The target, a DinB superfamily protein from Actinomycetes: MTEKSTLLMFLRAQRESVLAILDGLGEEALTTAVFPSGWTPLGMVEHLGDAERHWFQEVVTGRVDSGEPASRTPAAVFAYYRAQCRRSDEIFAATPLSAPPRGRHPGPLADEITDLRGVVLHVIEETARHAGHLDVARELLDGRTGLGPR

The starting design, a 68-residue minibinder: MNLRFRSRSERYNFFDIVRDYDRYNRRQRRRAFEFMREVLRDNGIRIRSIRDLDRFIEEYRREFGAPI

Structure prediction before any mutation:
């Protein structure tokens, strides 16, 4: 396995964990906030779409070239997330790991994330962390677990 | 508080900064200040220094909790 293929494998594994832990939930559950912070599973999927869009499109390429969700329904939000992930994979395939960003990240991570390698590592990290949040939310909603005895 | 954002990226980055702010060194806080000043100005909130930003984030976290 090459470094690029290994990084992509881990990124895809985290995205699949996000989708798998939410499989079978209806719209009421997907839009329920089970924590005082007020986030919902569907809102988290949209947030992760925004992370993919920001880091791969805006930061790596310098431009955003994909649409926004058609609506805030589950189908539209999941379609948005999947579309951002597909665009990220195209950008990742087309860009060397050592390539510096063509766009600008406005936050402090701009000093730490200086190439595509850093970008993909960060998106892996963020997606995995939020997959863990979704694991806990799923268990609270209906008892299904992501980290149970596997 | 009901904040308005010019873009999805602006909203994403605002909450990312609020979440991680306590871990920032001085240079990182200065960069965060530059971004946050513009976002907050668009929402009628004026900050003029990193100390003002420190206070804003502390108050935000106290009222709403840290973003995840």

The binder's first helix lay across a largely helical surface of the target, where acidic Glu46 and Asp50 adjoined a patch formed by His47, Ala51, His54, Trp55 and Glu126. Its second helix met the target's stretch from Pro106 to Asp111, and its tail reached target Trp39.

Every structure and binding outcome described here was computed, not measured. Each candidate was made from the incumbent, the best design up to that point, and was compared with it. Edits carried forward only when a candidate became the incumbent.

## Candidate 1: R8K and R19K

Binder Arg8 had formed salt bridges with target Glu46 and Asp50 while resting against Glu68 and Pro69. Binder Arg19 had sat near the target's similarly charged Arg129. With lysine at both positions, computed binding went down.

Lys8 kept the salt bridges but lost Pro69, and Lys19 remained near Arg129. Since charge was conserved, arginine's longer reach or flat guanidinium group may have mattered at one position or both.

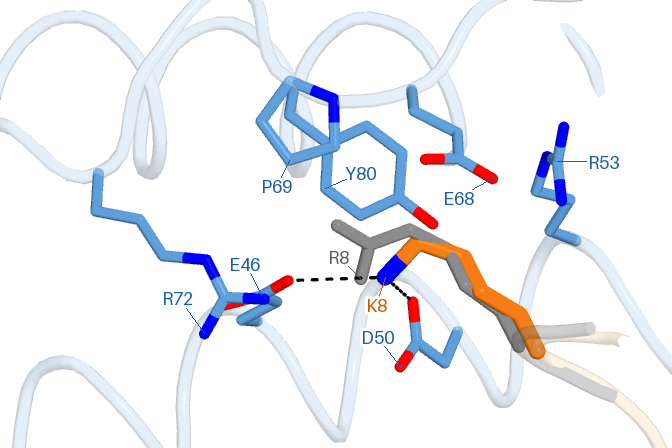
R8K, with the old side chain in gray, the new one in orange, and target residues including Glu46, Asp50 and Pro69 in blue. In every panel, a dashed line is a polar contact in that particular model; a bond that most other predictions lack is treated as absent in the text.

## Candidate 2: F35M and I68T

Phe35, in the binder's second helix, had touched target Pro106, while the terminal Ile68 had nestled against target Trp39, Met44, His130 and His133. The pair was predicted to be helpful, and this candidate became the incumbent.

Met35 still met Pro106, Thr68 only grazed target Ser37, and binder Arg19 gained a hydrogen bond to target His47. The tail's hydrophobic contacts were apparently dispensable, though the contacts did not clearly explain the gain.

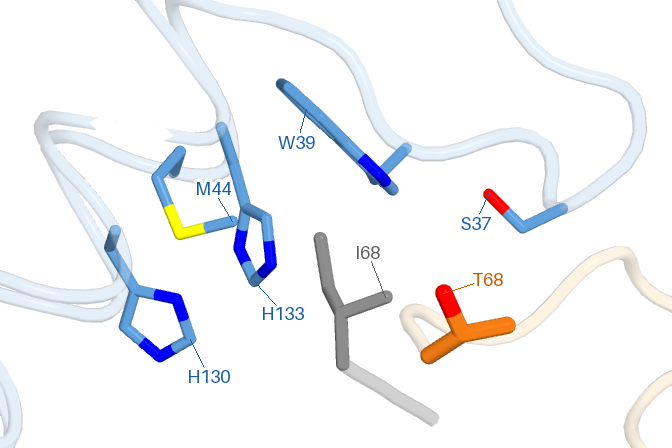
I68T beside target Ser37, Trp39, Met44, His130 and His133.

## Candidate 3: D16E and F64P

Asp16, in the binder's first helix, had lain near the target's acidic Glu126, and binder loop residue Phe64 had brushed target Ser37. Computed binding went up, so both edits were carried forward.

Glu16 remained near Glu126 but now hydrogen-bonded to target His122, plausibly thanks to its extra methylene. Pro64 hardly engaged the target, though it might have stiffened the tail. Binder Arg11 also gained a salt bridge to target Glu46. Neither edit could be credited alone.

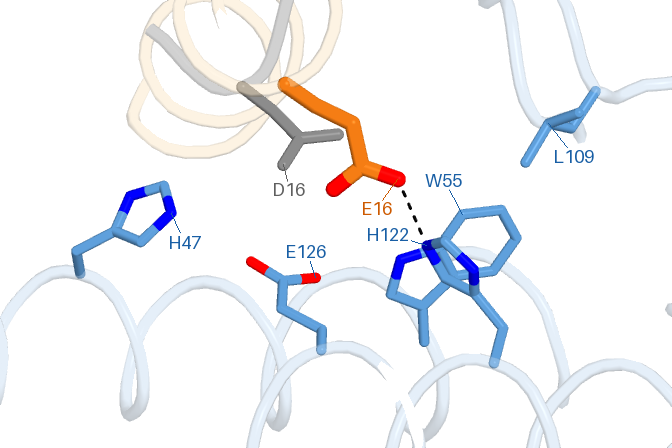
D16E among target His47, Trp55, Leu109, His122 and Glu126.

## Candidate 4: Y24Q and R31K

Binder Tyr24 and Arg31 had both leaned on target Pro108, with Arg31 also touching Ala110 and pairing with Asp111. The edits were predicted to be harmless but no improvement, and the incumbent stayed.

Gln24 preserved the Pro108 contact, whereas Lys31 only skimmed that region. Neither the aromatic ring nor this particular salt bridge seemed essential.

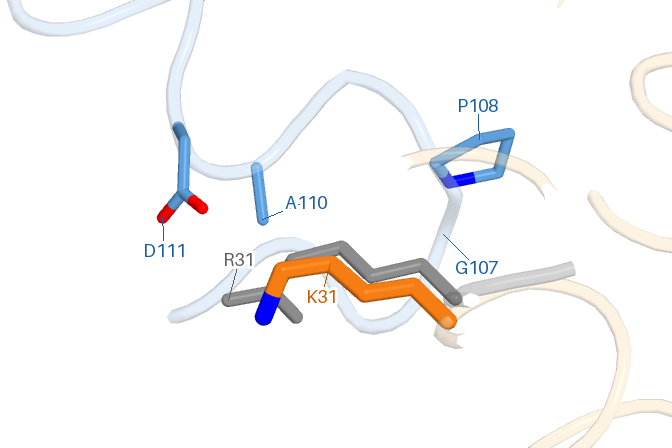
R31K facing target Gly107, Pro108, Ala110 and Asp111.

## Candidate 5: Y12F, R19P and Q28M

Binder Tyr12 had sat among target His47, Asp50, Ala51 and His54, hydrogen-bonding to Trp55 and Glu126. Binder Arg19 had engaged target Glu126, Arg129 and His130, and binder Gln28 had touched target Pro108 and Glu112. Together, the edits were predicted to destabilize the complex severely.

The binder could no longer be placed reliably. Phenylalanine lacks tyrosine's hydrogen-bonding hydroxyl, and proline tends to break helices, so either could have been responsible.

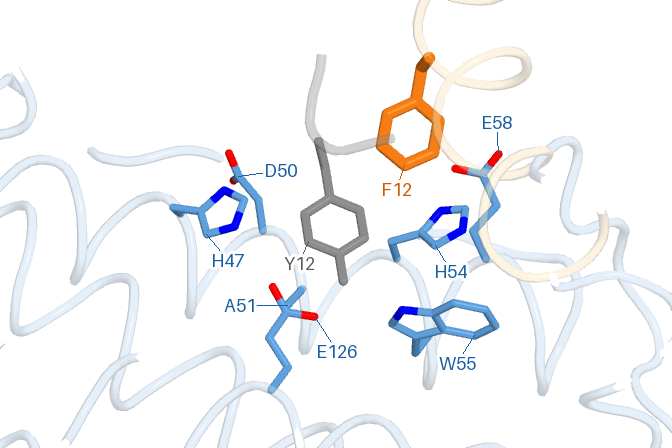
Y12F, overlaid on the incumbent's pose, with target His54, Trp55 and Glu126.

## Candidate 6: R8Y, E16K and P67W

In the incumbent, Arg8 had paired with target Glu46, Asp50 and Glu68, Glu16 had bonded to target His122, and Pro67 had rested on target Trp39. This combination was computed to be strongly unfavorable.

No trustworthy arrangement emerged from which to read contacts. Withdrawing a positive charge from the acidic cluster was a plausible cause, although the charge reversal at position 16 and the bulkier tail could also have contributed.

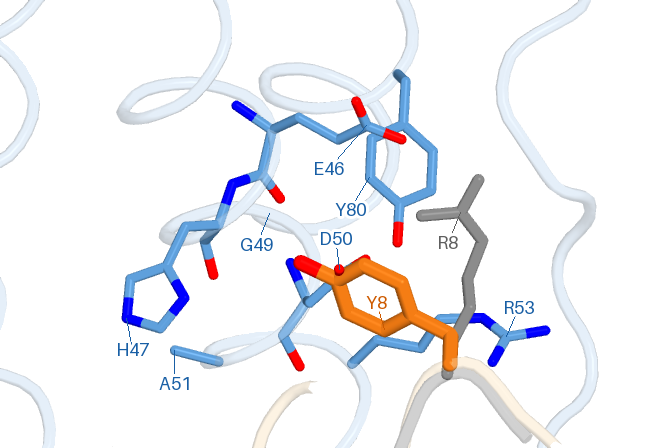
R8Y, overlaid on the incumbent's pose, near target Glu46, Asp50 and Arg53.

## Candidate 7: Y12K, E16G and R19Y

All three positions lay in the binder's first helix. Tyr12 had hydrogen-bonded to target Trp55 and Glu126, Glu16 to target His122, and Arg19 to target His130. The set was predicted to be harmful.

Lys12 formed a salt bridge with Glu126 but lost the ring's contacts with target His47, His54 and Trp55. Gly16 made no lasting contact, and Tyr19 settled against target Trp39. The new ion pair probably could not repay the lost packing, and glycine may have loosened the helix.

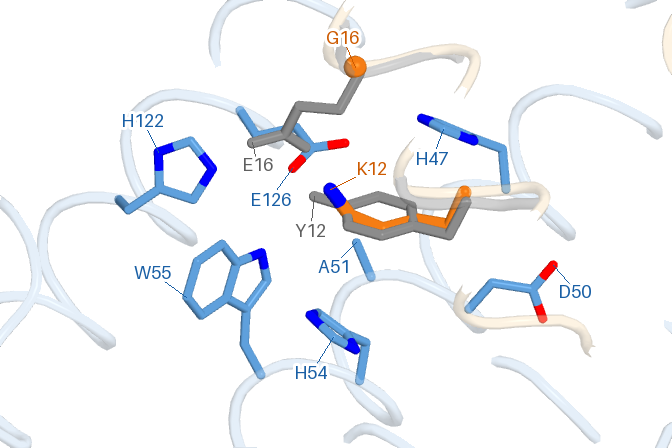
Y12K and E16G with target His47, His54, Trp55, His122 and Glu126.

## Candidate 8: S9Q and Y12E

Binder Ser9 had hydrogen-bonded to target His54 and Glu58, one helical turn from where binder Tyr12 met target Trp55 and Glu126. Computed binding went down sharply.

The prediction gave no dependable placement for the binder. Glutamate at position 12 would both remove the ring and put negative charge near target Asp50 and Glu126, making it the likelier cause.

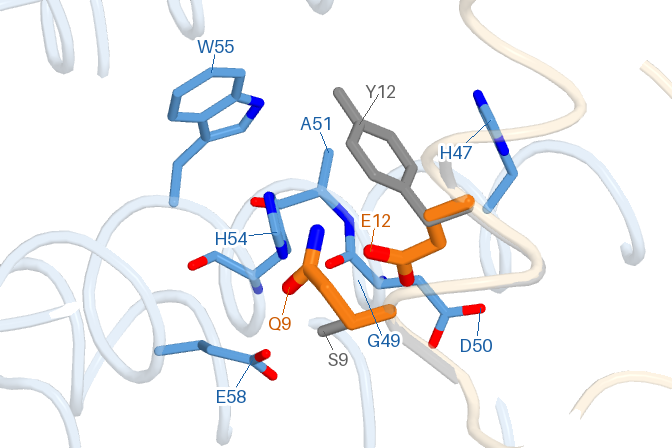
Y12E and S9Q, overlaid on the incumbent's pose, with target Asp50, His54, Trp55 and Glu58.

## Candidate 9: S9Q and R19Y

Binder Ser9 had bonded to target His54 and Glu58, while binder Arg19 had made a salt bridge with target Glu126. These edits were predicted to be tolerated, roughly matching the incumbent without replacing it.

Gln9 retained serine's hydrogen-bond partners. Tyr19 lay against target His47 and His130 and made a backbone hydrogen bond with Arg129, perhaps offsetting the lost salt bridge. This tolerance pointed to Y12E as the problem in candidate 8, and to Y12K or E16G in candidate 7.

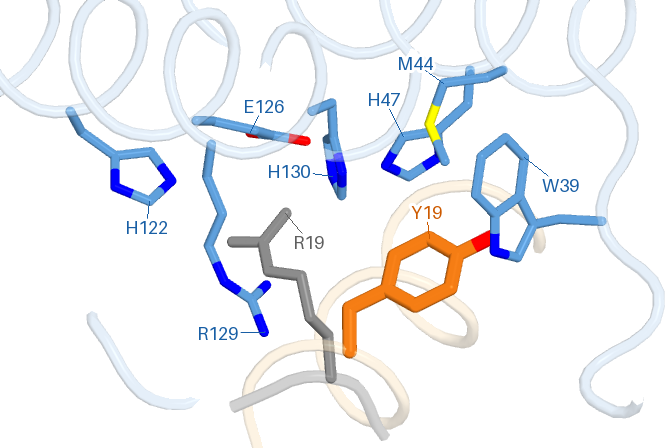
R19Y among target His47, Glu126, Arg129 and His130.

## Candidate 10: E16Y and R31N

Binder Glu16 had reached target His122, and binder Arg31 had contacted target Pro108, Ala110 and Asp111. Replacing both was predicted to be highly damaging.

Tyr16 kept the His122 hydrogen bond and added contact with target Leu109, but Asn31 lost the salt bridge to Asp111, and binder Ser9 let go of target His54. Because weakened contacts at position 31 had been tolerated in candidate 4, the bulky tyrosine may have disturbed the first helix's seating, although asparagine could not be cleared.

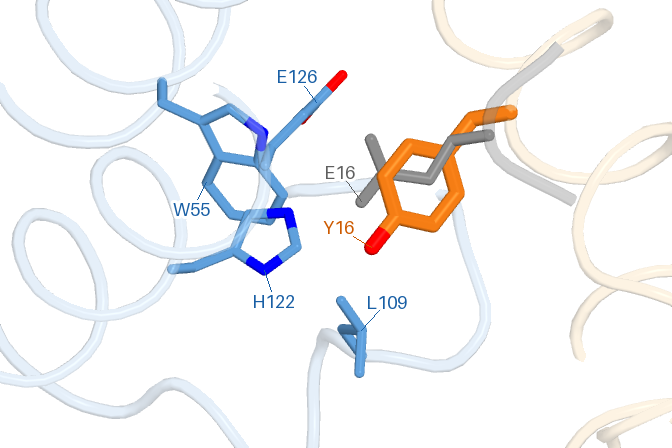
E16Y beside target Trp55, Leu109, His122 and Glu126.

## Candidate 11: R8M and I17M

Binder Arg8 had engaged the target's acidic cluster, and binder Ile17 had touched target Pro108. The two methionines were computed to be very unfavorable.

The binder shifted. Met17 stayed on Pro108, but Met8 moved to target Trp39, Gly43, Met44 and His47, while binder Ser9 traded target His54 and Glu58 for His47 and Asp50. This suggested that Arg8's salt bridges had helped hold the helix in register.

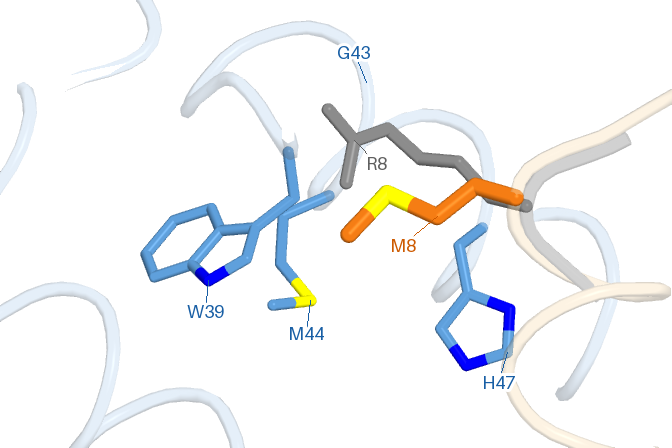
R8M, with the old binder overlaid on the new pose, near target Trp39, Gly43, Met44 and His47.

## Candidate 12: S9H, Y12I and R27F

Binder Ser9 and Tyr12 had both contacted target His54, with Tyr12 also bonding to Trp55 and Glu126. In the second helix, binder Arg27 had paired with target Asp111 and Glu112. Computed binding fell steeply, and the binder's position became uncertain.

Branched isoleucine could supply neither tyrosine's flat ring nor its hydroxyl, a likely liability. The lost charge at position 27 and the larger residue at position 9 may have added to the cost.

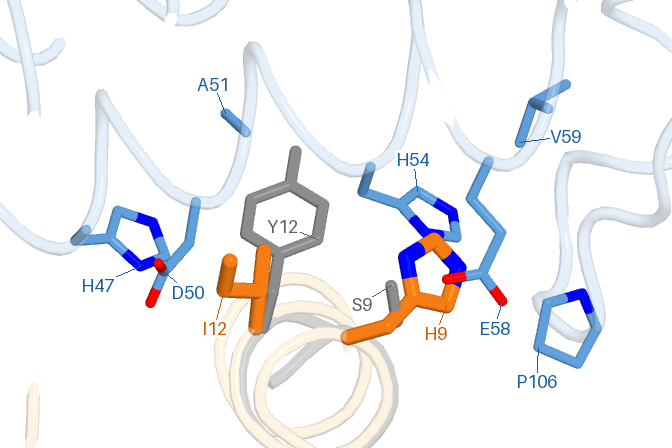
Y12I and S9H, overlaid on the incumbent's pose, with target His47, Asp50, His54 and Glu58.

## Candidate 13: I17W and P67Y

Binder Ile17 had rested against target Pro108, and binder Pro67 against target Trp39. The larger aromatic residues were predicted to destabilize the complex.

Trp17 spread across target Pro106, Gly107 and Pro108, while binder Ala66 and Tyr67 made backbone hydrogen bonds with target Ser37. However, binder Phe15, Gln28 and Arg31 lost their respective contacts with target Trp39, Glu112 and Ala110. The local gains apparently came at the expense of fit elsewhere.

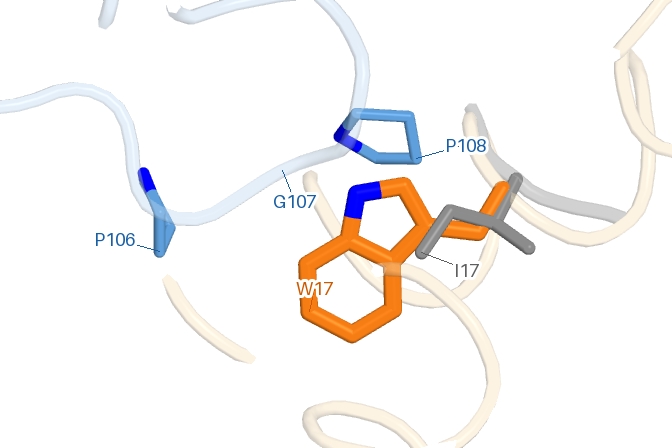
I17W against target Pro106, Gly107 and Pro108.

## Candidate 14: R8M and I17F

Binder Arg8 had bridged to target Glu46, Asp50 and Glu68, with binder Ile17 lying on target Pro108. This pairing was predicted to be very harmful.

The binder adopted a different pose, with Met8 on target Trp39, Gly43 and Met44, and Phe17 lacking a consistent partner. The resemblance to candidate 11 strengthened the inference that Arg8 oriented the binder, although position 17 had changed both times.

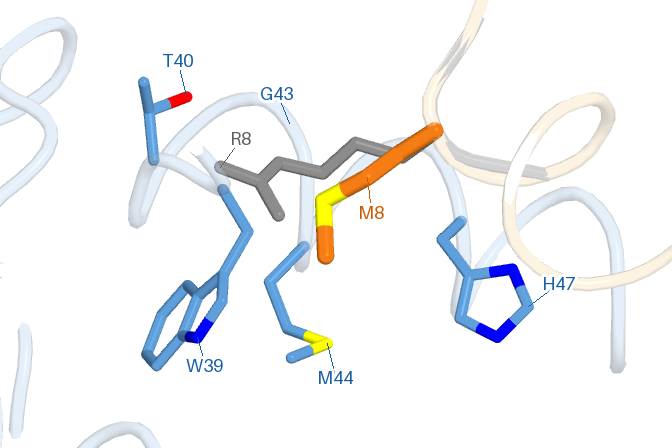
R8M, with the old binder overlaid on the new pose, beside target Trp39, Gly43 and Met44.

## Candidate 15: N13V, F15L and M35F

Binder Asn13 had hydrogen-bonded to target His54, Phe15 had touched target Trp39, and Met35 had met target Pro106. The edits were predicted to stabilize the complex, making this candidate the incumbent.

Val13 fitted against target His105 and Pro106, Leu15 against His47, and Phe35 against Pro106. Binder Glu16 switched its hydrogen bond from target His122 to His105 and also touched Leu109. Better nonpolar packing along the Pro106 loop was a plausible explanation, but the credit belonged to the set.

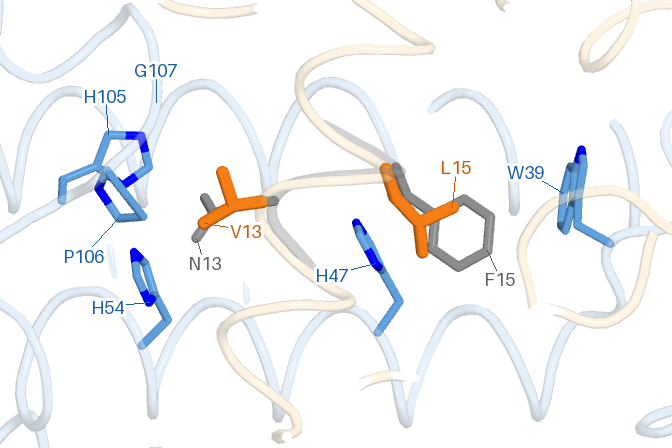
N13V and F15L with target Trp39, His47, His54, His105 and Pro106.

## Candidate 16: R8W, E16D and R23V

Binder Arg8 had paired with target Glu46 and Asp50, Glu16 had reached target His105 and Leu109, and Arg23 had sat near target Arg129. Computed binding went down by a wide margin.

Trp8 touched Asp50 without any salt bridge, Asp16 lost glutamate's contacts and lay near target Glu126, and Val23 found no stable partner. Any relief of repulsion at position 23 was probably outweighed by the other losses.

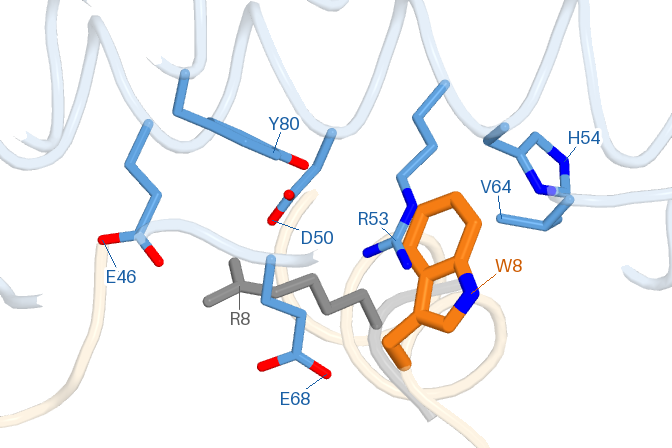
R8W among target Glu46, Asp50, Arg53 and Glu68.

## The final design

Candidate 15 was the best overall, with computed binding far above that of the start. It carried N13V, F15L, D16E, F64P and I68T, position 35 having returned to phenylalanine.

Its sequence: MNLRFRSRSERYVFLEIVRDYDRYNRRQRRRAFEFMREVLRDNGIRIRSIRDLDRFIEEYRREPGAPT

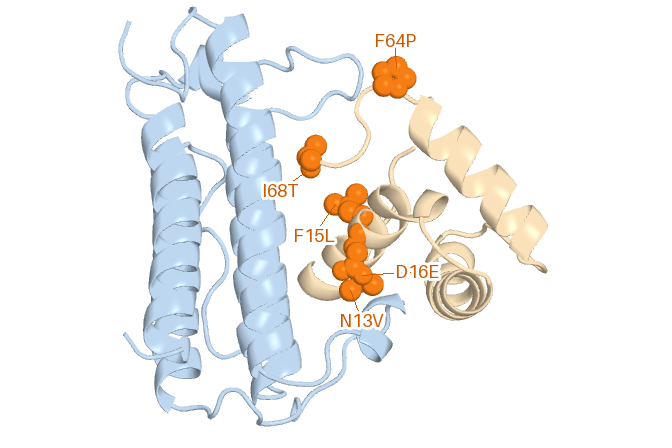
The final complex, with the target in pale blue, the binder in pale orange, and side chains differing from the start as orange spheres.

The predictions favored a first helix anchored by binder Arg8 and Tyr12: a long positive side chain for target Glu46 and Asp50, and an aromatic ring with a hydroxyl for target Trp55 and Glu126. Every candidate that altered either fared worse, though always alongside other edits. They also favored glutamate at binder position 16, long enough to reach a target histidine, and moderately sized nonpolar residues at 13, 15 and 17, facing target Pro106, His47 and Pro108 respectively.

There was more freedom elsewhere. Binder Arg27 and Arg31 complemented target Asp111, but Lys31 with Gln24 was tolerated, as was Gln9 with Tyr19, and the tail needed no hydrophobic last residue. The predictions argued against uncharged residues at position 8, replacing Tyr12, proline or glycine within the first helix, and bulky aromatics at 16 or 17.